Engineer: The target is a DUF1508 domain-containing protein from Sporomusaceae, possibly just one domain of it. Its site mixes nonpolar strand surface with arginines and glutamates, so an antibody Fv has to cover greasy patches while accommodating both kinds of charge.

The target sequence is: MWELFDGDGFEEVYLTSGEWDVSTGKHRLKIRIVADRNNKHYYSISANHNERAPMQVSRRGYQSAEQALEQAVREIKLQYK

The starting Fv is: VH: QVQLVQSGAEVKKPGSSVKVSCKASGGSISIEPISWVRQAPGQGLEWMGWIIPLFREKNYAQKFQGRVIITADESSNTAYMELNSLKSEDTAVYYCAKPPDDDDSDVSYTLVQQFGIWGQGTMVTVSS VL: DIVLTQTPLSLPVSLGDQASISCRSSQSLEDEFFPNFLHWYLQKPGQSPKLLIYKTSNRYSGVPDRFSGSGSGTDFTLKISRVEAEDLGVYFCSQYNYNFLITFGAGTKLELK

Here is the predicted structure of the unmutated complex.
């Protein structure tokens, strides 16, 4: 599937594997999960009205979208309540 | 240690475009923001925009919205800044910059946008 | 946008002096819900800027302890306890705000009298 993007003409290719809108009372947040060609999953956390300026991103790839999401939720519980 | 190496100086005519490259070595540019900052001769620093390649999240300073295009090629570990409709006022040194690498085993990276790593700069001269 | 106003714009010193540079933001950089960060850079002639202080008061790796940063709200200060020749150049503050993104102060030139 990823090999369809091999060759000239494709510079930026990724798969969005999840988006979550989360309210914590004081915060309205968006979690975004993306996958790379190696099926590693990464998360970002942003305020939901400006998803293009994330406050936090994962430093490592996770084996699944669920694992990336689980970590993102853990970060929110620690830092954004 | 990550290094950012930029393409060479350019002389351009008004109305044309320039595309400056910023190649990283010693680390990936996929998950961290890469910013472009310019400095006209004798002037201060002016942030132009960033890209976070893995998340395809791009932001441009309003002054450059519509004229600047920031892209990245993850396979070559290179970011690009293209500035269109050049004017003499666009004569400046253009820098790419990114947050410093962290050897810690942190599971996440808080985006603080401190520029610990800078390219060497690319002089772009716009003259008739 | 958040405007950062640096004072003074030029700071003549003798080596060994204390030096103090102010950065004032047009809006408070303290926000309970969203990150706001202030940083300091030094640019020597002919060089790229170098990070000195991040998040108000944290010295970046390799920065001597004669440099310190402080402040909150709208008022931030960079201090040099004993100016050395290698400290001469232009100092910039910068901020990152989730809504207004990134801006720089106009710079403060630290130069010999």
């Amino acid at each position: 599937m990823w090999e369809l993007f091999d060759g000239d003409g494709f510079e930026e290719v990724y798969l969005t594997s999840g988006e979550w809108d989360v309210s914590t009372g004081k915060h309205r947040l968006k979690i975004r999960i993306v996958a790379d060609r190696n099926n590693k999953h990464y998360y970002s956390i942003s305020a939901n009205h400006n998803e293009r300026a994330p406050m936090q991103v994962s430093r490592r790839g996770y084996q699944s979208a669920e694992q990336a999401l689980e970590q993102a939720v853990r970060e929110i519980k620690l830092q954004y309540k | 240690q990550v290094q950012l190496v930029q393409s060479g100086a350019e002389v351009k005519k008004p109305g044309s475009s320039v595309k400056v490259s910023c190649k990283a070595s010693g680390g990936s540019i996929s998950i961290e923001p890469i910013s472009w900052v310019r400095q006209a001769p004798g002037q201060g620093l002016e942030w132009m925009g960033w890209i976070i390649p893995l998340f395809r999240e791009k932001n441009y300073a309003q002054k450059f919205q519509g004229r600047v295009i920031i892209t990245a090629d993850e396979s070559s570990n290179t970011a690009y800044m293209e500035l269109n409709s050049l004017k003499s006022e666009d004569t400046a040194v253009y820098y790419c910059a990114k947050p410093p690498d962290d050897d810690d085993s942190d599971v996440s990276y808080t985006l603080v946008q401190q520029f610990g790593i800078w390219g060497q700069g690319t002089m772009v001269t716009v003259s008739s | 946008d958040i405007v950062l106003t640096q004072t003074p714009l030029s700071l003549p010193v003798s080596l060994g002096d204390q030096a103090s540079i102010s950065c004032r933001s047009s809006q408070s950089l303290e926000d309970e819900f969203f990150p706001n960060f202030l940083h300091w850079y030094l640019q020597k002639p002919g060089q790229s800027p170098k990070l000195l202080i991040y998040k108000t008061s944290n010295r970046y790796s390799g920065v001597p302890d004669r440099f310190s940063g402080s402040g909150s709200g709208t008022d931030f200060t960079l201090k040099i306890s004993r100016v050395e020749a290698e400290d001469l150049g232009v100092y910039f503050c910068s901020q990152y705000n989730y809504n207004f993104l990134i801006t720089f102060g106009a710079g403060t030139k630290l130069e010999l009298k």

Analyst: All structures and outcomes here are model predictions, with no experimental check. Numbering runs sequentially along each chain. H: marks the binder's heavy chain, L: its light chain, and residues without a prefix belong to the target.

Engineer: What does H:Arg56→Tyr, in CDR-H2, do?

Analyst: It is predicted to be neutral. The arginine hydrogen-bonds to the Glu12 backbone and lies against Tyr14, while tyrosine simply rests on Glu12. That hydrogen bond appears dispensable. The starting design remains the baseline.

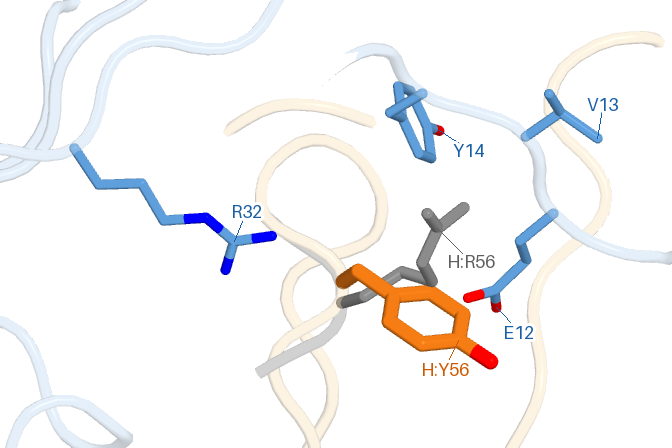
H:Arg56→Tyr near Glu12 and Tyr14, with the old side chain gray, the new one orange and target residues blue. Each close-up shows one of several predicted models, with close polar atoms joined by dashes; the text counts only contacts that most of the models share.

Engineer: And its neighbor, H:Phe55→Gly?

Analyst: A large predicted loss. The phenylalanine sits against Val34, Tyr42, Tyr43, Ser44 and Val57, and its backbone hydrogen-bonds to Arg32. With glycine, the model cannot place the binder reliably. The ring probably anchors the loop on these strands, so it stays.

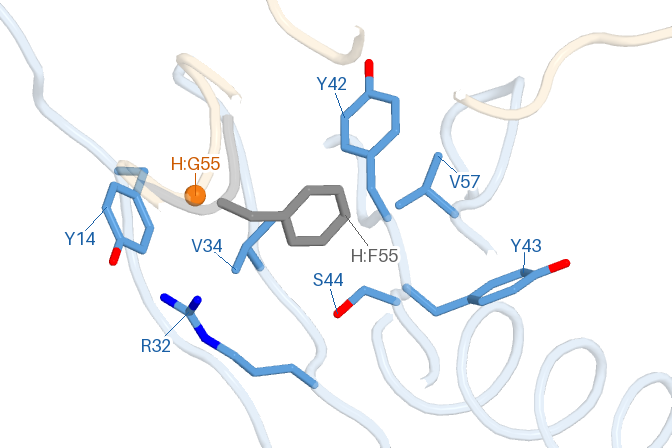
H:Phe55→Gly, overlaid on the earlier pose, with Val34, Tyr42 and Val57.

Engineer: What about L:Tyr96→Pro in CDR-L3?

Analyst: Predicted affinity is about the same. The tyrosine only grazes Ala53 and Pro54, and proline makes no lasting contact. Elsewhere, heavy-chain hydrogen bonds to Arg52 and Arg59 disappear while L:Phe33 reaches Tyr80. The edit is not kept.

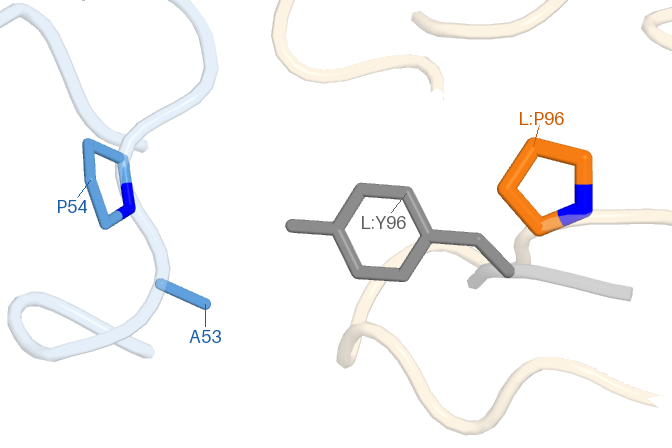
L:Tyr96→Pro beside Ala53 and Pro54.

Engineer: How does H:Val107→Glu fare in CDR-H3?

Analyst: It is predicted to be beneficial. Glutamate retains valine's backbone hydrogen bond with Arg59 and its contact with Gln71, then adds a salt bridge to Arg60 and a hydrogen bond to Tyr62. The longer, acidic side chain seems to reach polar partners that valine cannot use. This becomes the baseline.

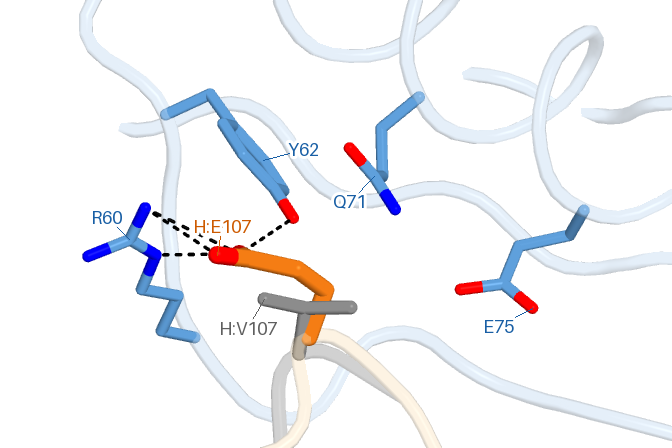
H:Val107→Glu with Arg60, Tyr62 and Gln71.

Engineer: Back in CDR-H2, what happens with H:Glu57→Lys?

Analyst: The design is far less likely to bind, by the model. The glutamate forms a salt bridge with Arg32 and lies against Arg52 and Pro54, whereas the lysine variant has no dependable placement. A positive charge between these arginines is probably repelled. The baseline holds.

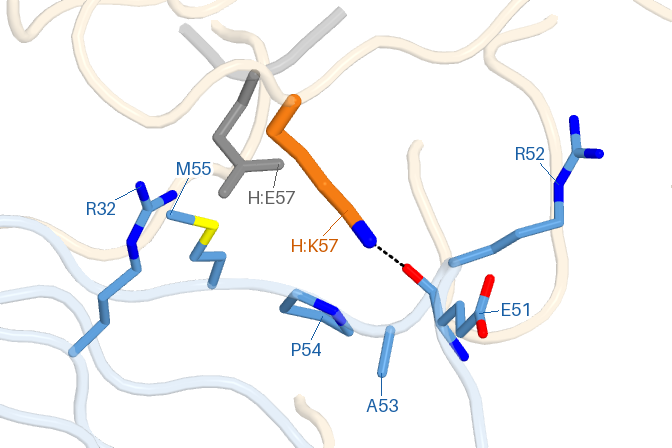
H:Glu57→Lys near Arg32, Arg52 and Pro54.

Engineer: Take H:Leu54→Ile/H:Glu57→Ile/H:Asp104→Pro/L:Asn99→Asp together.

Analyst: That is a predicted gain, and the new baseline. H:Ile54 covers Tyr14, Val34 and Tyr42 as leucine does. H:Ile57 gives up the Arg32 salt bridge but still sits on Arg52 and Pro54. H:Pro104 drops a faint contact with Arg59, and L:Asp99 preserves the hydrogen bond to His49. No single edit can take the credit, but the salt bridge looks optional, which supports repulsion as lysine's problem.

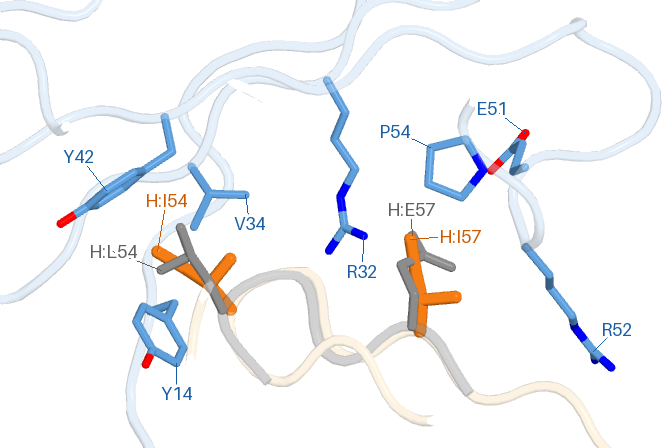
H:Glu57→Ile/H:Leu54→Ile with Tyr14, Val34, Tyr42, Arg52 and Pro54.

Engineer: What comes of H:Asn59→Arg/H:Ser105→Lys/H:Glu107→Tyr/H:Ser108→Lys?

Analyst: Predicted affinity is lower, so the set is dropped. H:Arg59 replaces a hydrogen bond to the Arg52 backbone with a like charge beside that residue. H:Tyr107 loses the bonds to Arg59 and Tyr62. H:Lys108 leans on Glu75 without serine's hydrogen bonds to Gln56 and Glu75, and H:105 stays clear of the target. Repulsion and lost hydrogen bonds could both contribute.

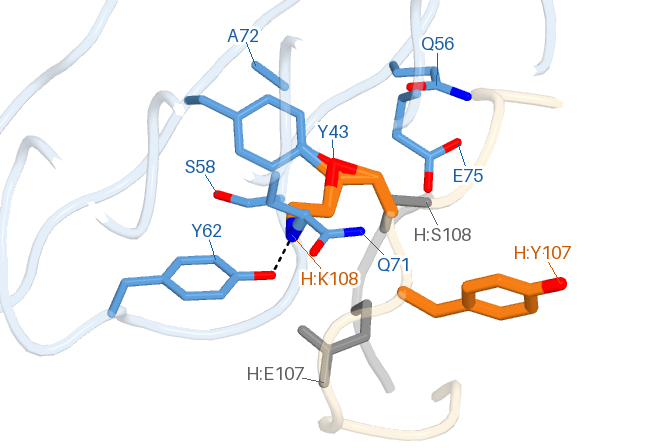
H:Ser108→Lys/H:Glu107→Tyr near Gln56, Tyr62 and Glu75.

Engineer: Does L:Phe100→Gly in CDR-L3 matter?

Analyst: It is predicted to be neutral. This phenylalanine has no stable target contact, and glycine just brushes Ala53. Other contacts shuffle, but the ring apparently contributes little. The baseline is unchanged.

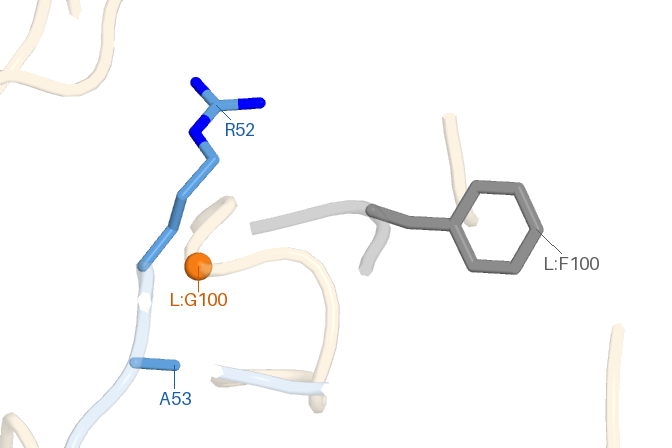
L:Phe100→Gly near Arg52 and Ala53, with the old binder overlaid on the new pose.

Engineer: How about H:Ile52→Leu/H:Ile57→Pro/H:Leu111→Trp/L:Tyr96→Ser?

Analyst: The set is predicted to be strongly deleterious and is discarded. H:52 moves from Pro54 to Val57, and H:Pro57 leaves Arg52 and Pro54. H:Trp111 keeps Val57 but loses Pro54 and the backbone hydrogen bond with Met55. L:Ser96 loses tyrosine's light touch on Ala53 and Pro54. The shared retreat from Pro54 may explain the loss, though the edits cannot be separated.

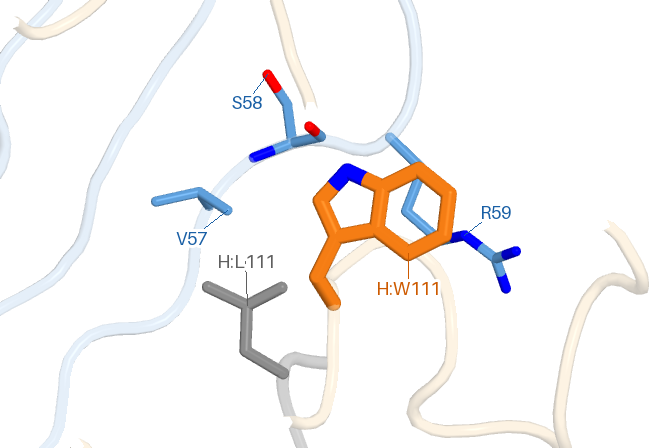
H:Leu111→Trp near Val57 and Arg59, with the old binder overlaid on the new pose.

Engineer: What does H:Pro53→His do in CDR-H2?

Analyst: It makes the design more likely to bind, by the model. Proline only skims Tyr14, while histidine rests against Glu12 and hydrogen-bonds to it. A ring that can donate a hydrogen bond plausibly suits this acidic residue. Although L:Asp99 loses its bond to His49, this becomes the baseline.

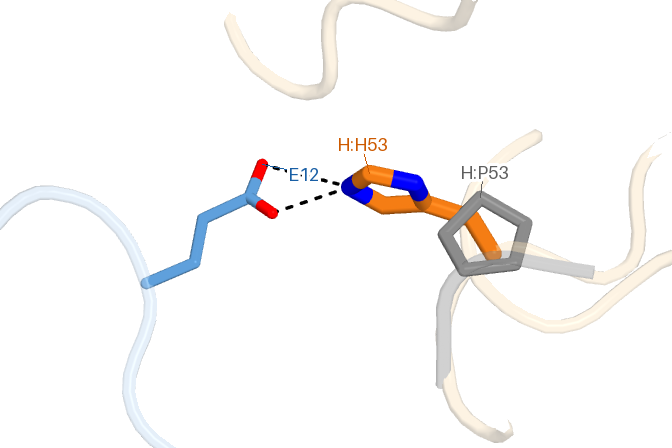
H:Pro53→His beside Glu12.

Engineer: And H:Tyr109→Trp in CDR-H3?

Analyst: No real change in predicted affinity. In this baseline the tyrosine only grazes Gln56, Val57 and Arg59. Tryptophan settles against Val57 and Arg59, with a backbone hydrogen bond to Val57. The contacts do not explain why that brings no gain. Tyrosine stays.

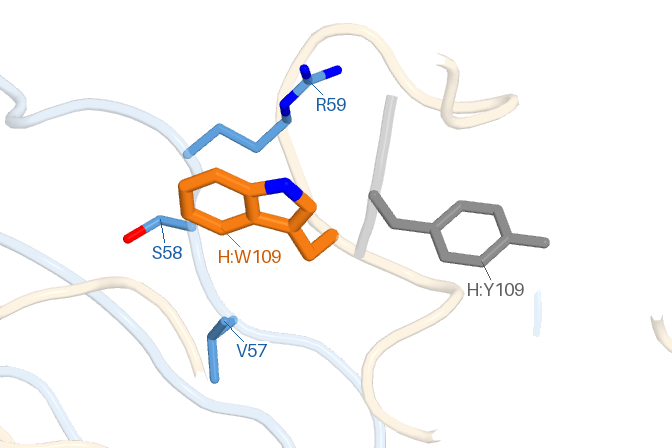
H:Tyr109→Trp with Val57 and Arg59, the old binder overlaid on the new pose.

Engineer: Consider H:Pro33→Arg/H:Val112→Phe/L:Phe33→Leu/L:Leu101→Ile.

Analyst: Predicted affinity is much lower, and the baseline stands. H:Arg33 loses proline's contact with Val57, and H:Phe112 loses valine's with Met55 and Gln56. L:Leu33 lies on His27 instead of Ala47 and His49, while L:101 stays off the target. The larger heavy-chain residues may not fit where compact ones do, but this step isolates no edit.

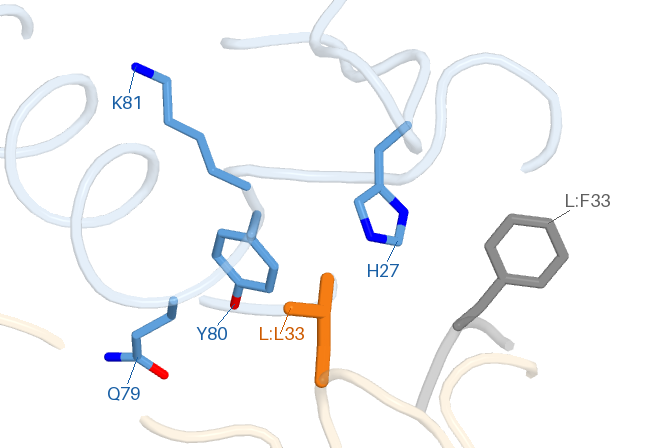
L:Phe33→Leu near His27 and Tyr80, with the old binder overlaid on the new pose.

Engineer: What follows from H:Ile31→Tyr/H:Arg56→Gly/L:Lys55→Asn/L:Asp99→Asn?

Analyst: A predicted loss, so none is kept. H:Tyr31 extends isoleucine's Tyr42 contact to Arg59 and Arg60. H:Gly56 trades slight contacts with Glu12 and Tyr14 for a backbone hydrogen bond to Arg52, and the light-chain positions keep much the same contacts. Elsewhere, hydrogen bonds from H:Glu74 to Tyr14 and from H:Asp101 to Arg59 vanish. The cause is not clear from these contacts.

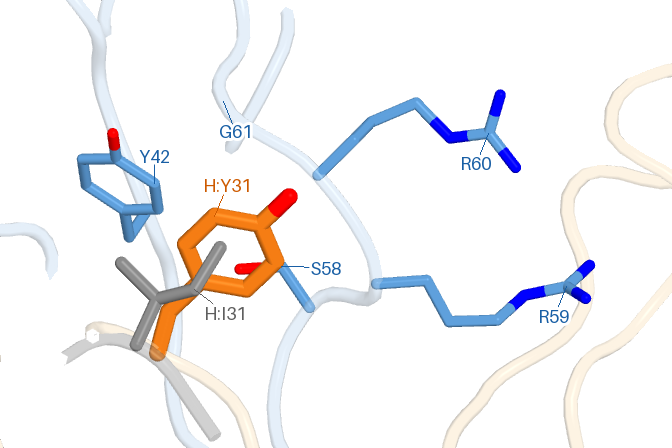
H:Ile31→Tyr with Tyr42, Arg59 and Arg60.

Engineer: What about H:Ser108→Tyr/H:Leu111→Met/L:Phe34→Tyr/L:Tyr98→Leu?

Analyst: Together they are predicted to be neutral. H:Tyr108 presses on Arg59 and Glu75, which serine only brushes, and H:111 shifts from the edge of Met55 to Arg59. L:Tyr34 keeps Ala47 and Met55, adds His27 and His49, and hydrogen-bonds to the Arg28 backbone. L:Leu98 retains the backbone bond to Asn50 and reaches Met55. Broader contact does not improve the prediction, so the baseline remains.

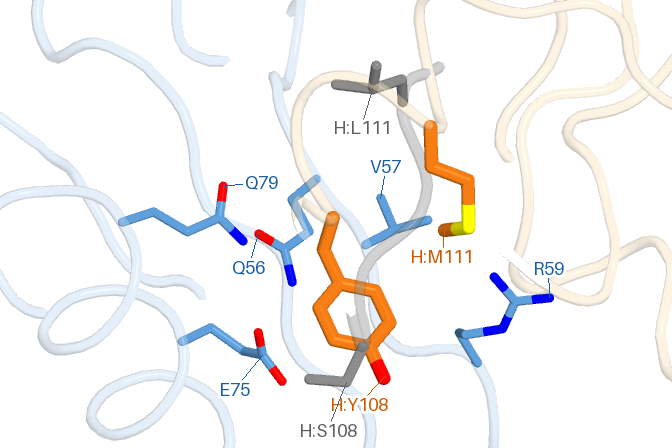
H:Ser108→Tyr/H:Leu111→Met near Arg59 and Glu75, with the old binder overlaid on the new pose.

Engineer: How does H:Phe55→Leu/H:Ile57→His/H:Thr110→Val/L:Pro35→Leu turn out?

Analyst: It is a large predicted loss and is not carried forward. H:Leu55 still meets Tyr42, Ser44 and Val57 and makes a backbone hydrogen bond to Arg32, but no longer covers Val34 or Tyr43. H:His57 keeps Pro54 and loses Arg52. H:Val110 settles on Gln56, and L:Leu35 loses a weak contact with Met55. Given the glycine result at H:55, removing the ring is a likely contributor, though untested alone with leucine.

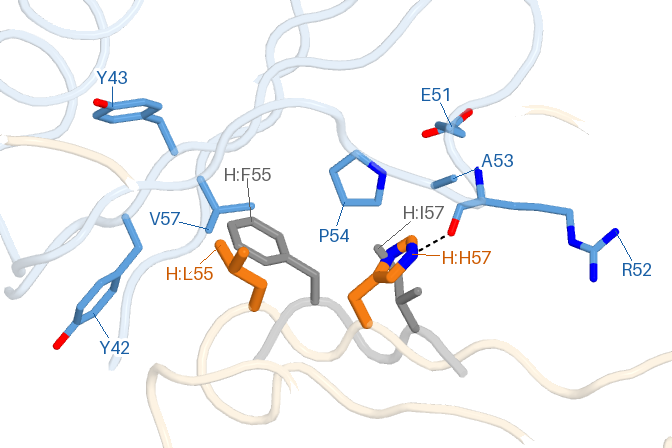
H:Phe55→Leu/H:Ile57→His with Tyr42, Tyr43, Arg52 and Pro54.

Engineer: What does H:Asp106→Lys do in CDR-H3?

Analyst: Predicted affinity hardly moves. The aspartate has no persistent contact. With lysine, the backbone here hydrogen-bonds to Arg59, while H:Asp101 loses its own bond to that residue. Side-chain charge seems to matter little here, and the baseline stays.

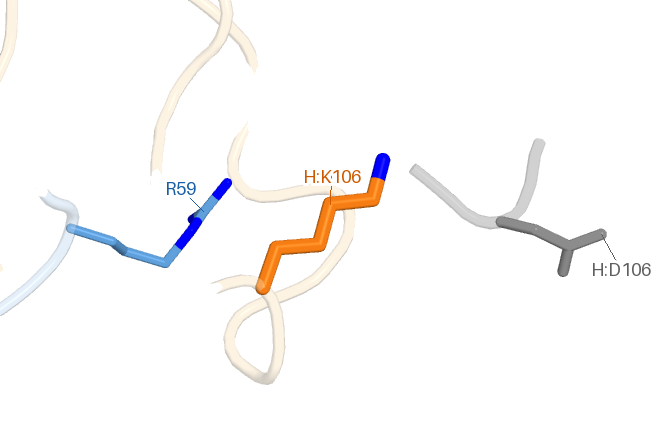
H:Asp106→Lys near Arg59, with the old binder overlaid on the new pose.

Engineer: And H:Ser30→Asn in CDR-H1?

Analyst: That is predicted to be neutral. Asparagine turns a glancing contact with Tyr14 into a hydrogen bond, perhaps one that merely replaces a bond to water. It is not kept.

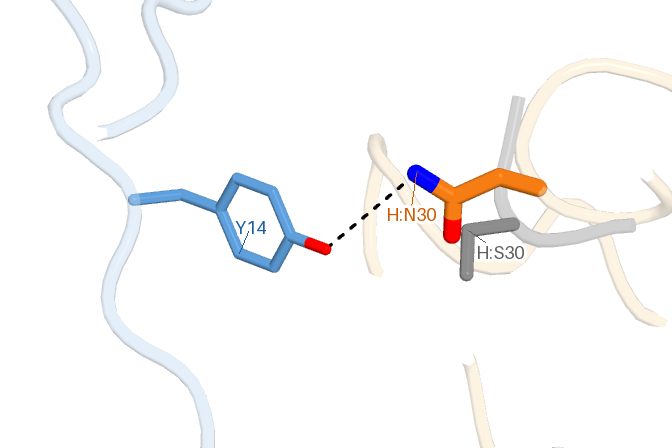
H:Ser30→Asn beside Tyr14.

Engineer: Which design comes out best overall?

Analyst: The baseline carrying H:Pro53→His/H:Leu54→Ile/H:Glu57→Ile/H:Asp104→Pro/H:Val107→Glu/L:Asn99→Asp. By the model it is far more likely to bind than the start, and its interface is predicted with confidence.

Its sequence is: VH: QVQLVQSGAEVKKPGSSVKVSCKASGGSISIEPISWVRQAPGQGLEWMGWIIHIFRIKNYAQKFQGRVIITADESSNTAYMELNSLKSEDTAVYYCAKPPDDDPSDESYTLVQQFGIWGQGTMVTVSS VL: DIVLTQTPLSLPVSLGDQASISCRSSQSLEDEFFPNFLHWYLQKPGQSPKLLIYKTSNRYSGVPDRFSGSGSGTDFTLKISRVEAEDLGVYFCSQYNYDFLITFGAGTKLELK

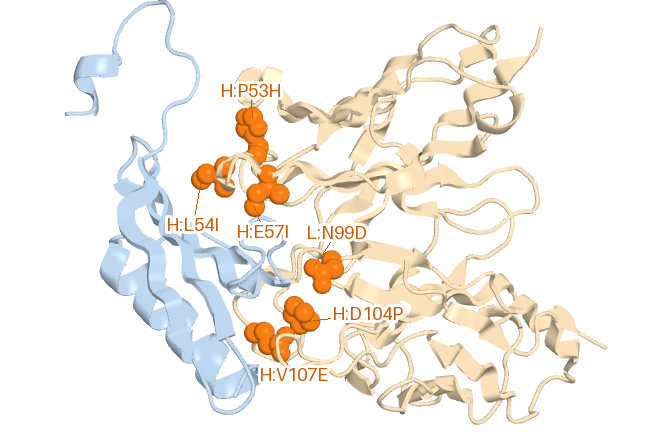
The final complex, with the target pale blue, the binder pale orange and side chains that differ from the start as orange spheres.

Engineer: So what does this target want from a binder?

Analyst: The predictions favor a largely nonpolar CDR-H2. That means an aromatic ring at H:55 over Val34, Tyr42, Tyr43 and Val57, a branched aliphatic residue at H:54 beside it, and isoleucines at H:52 and H:57 against Pro54. Compact H:Pro33 and H:Val112 cover the stretch from Met55 to Val57, while L:Phe33 and L:Phe34 lie around Ala47, although these are only varied in groups.

Among polar residues, the predictions favor histidine at H:53 facing Glu12, and glutamate at H:107. The latter's salt bridge to Arg60 does not persist in the final model, so its role is less certain. They disfavor removing the H:55 ring, placing positive charge near Arg32 and Arg52, and probably uncovering Pro54. Extra contacts at H:30 or H:109 bring no predicted gain on their own.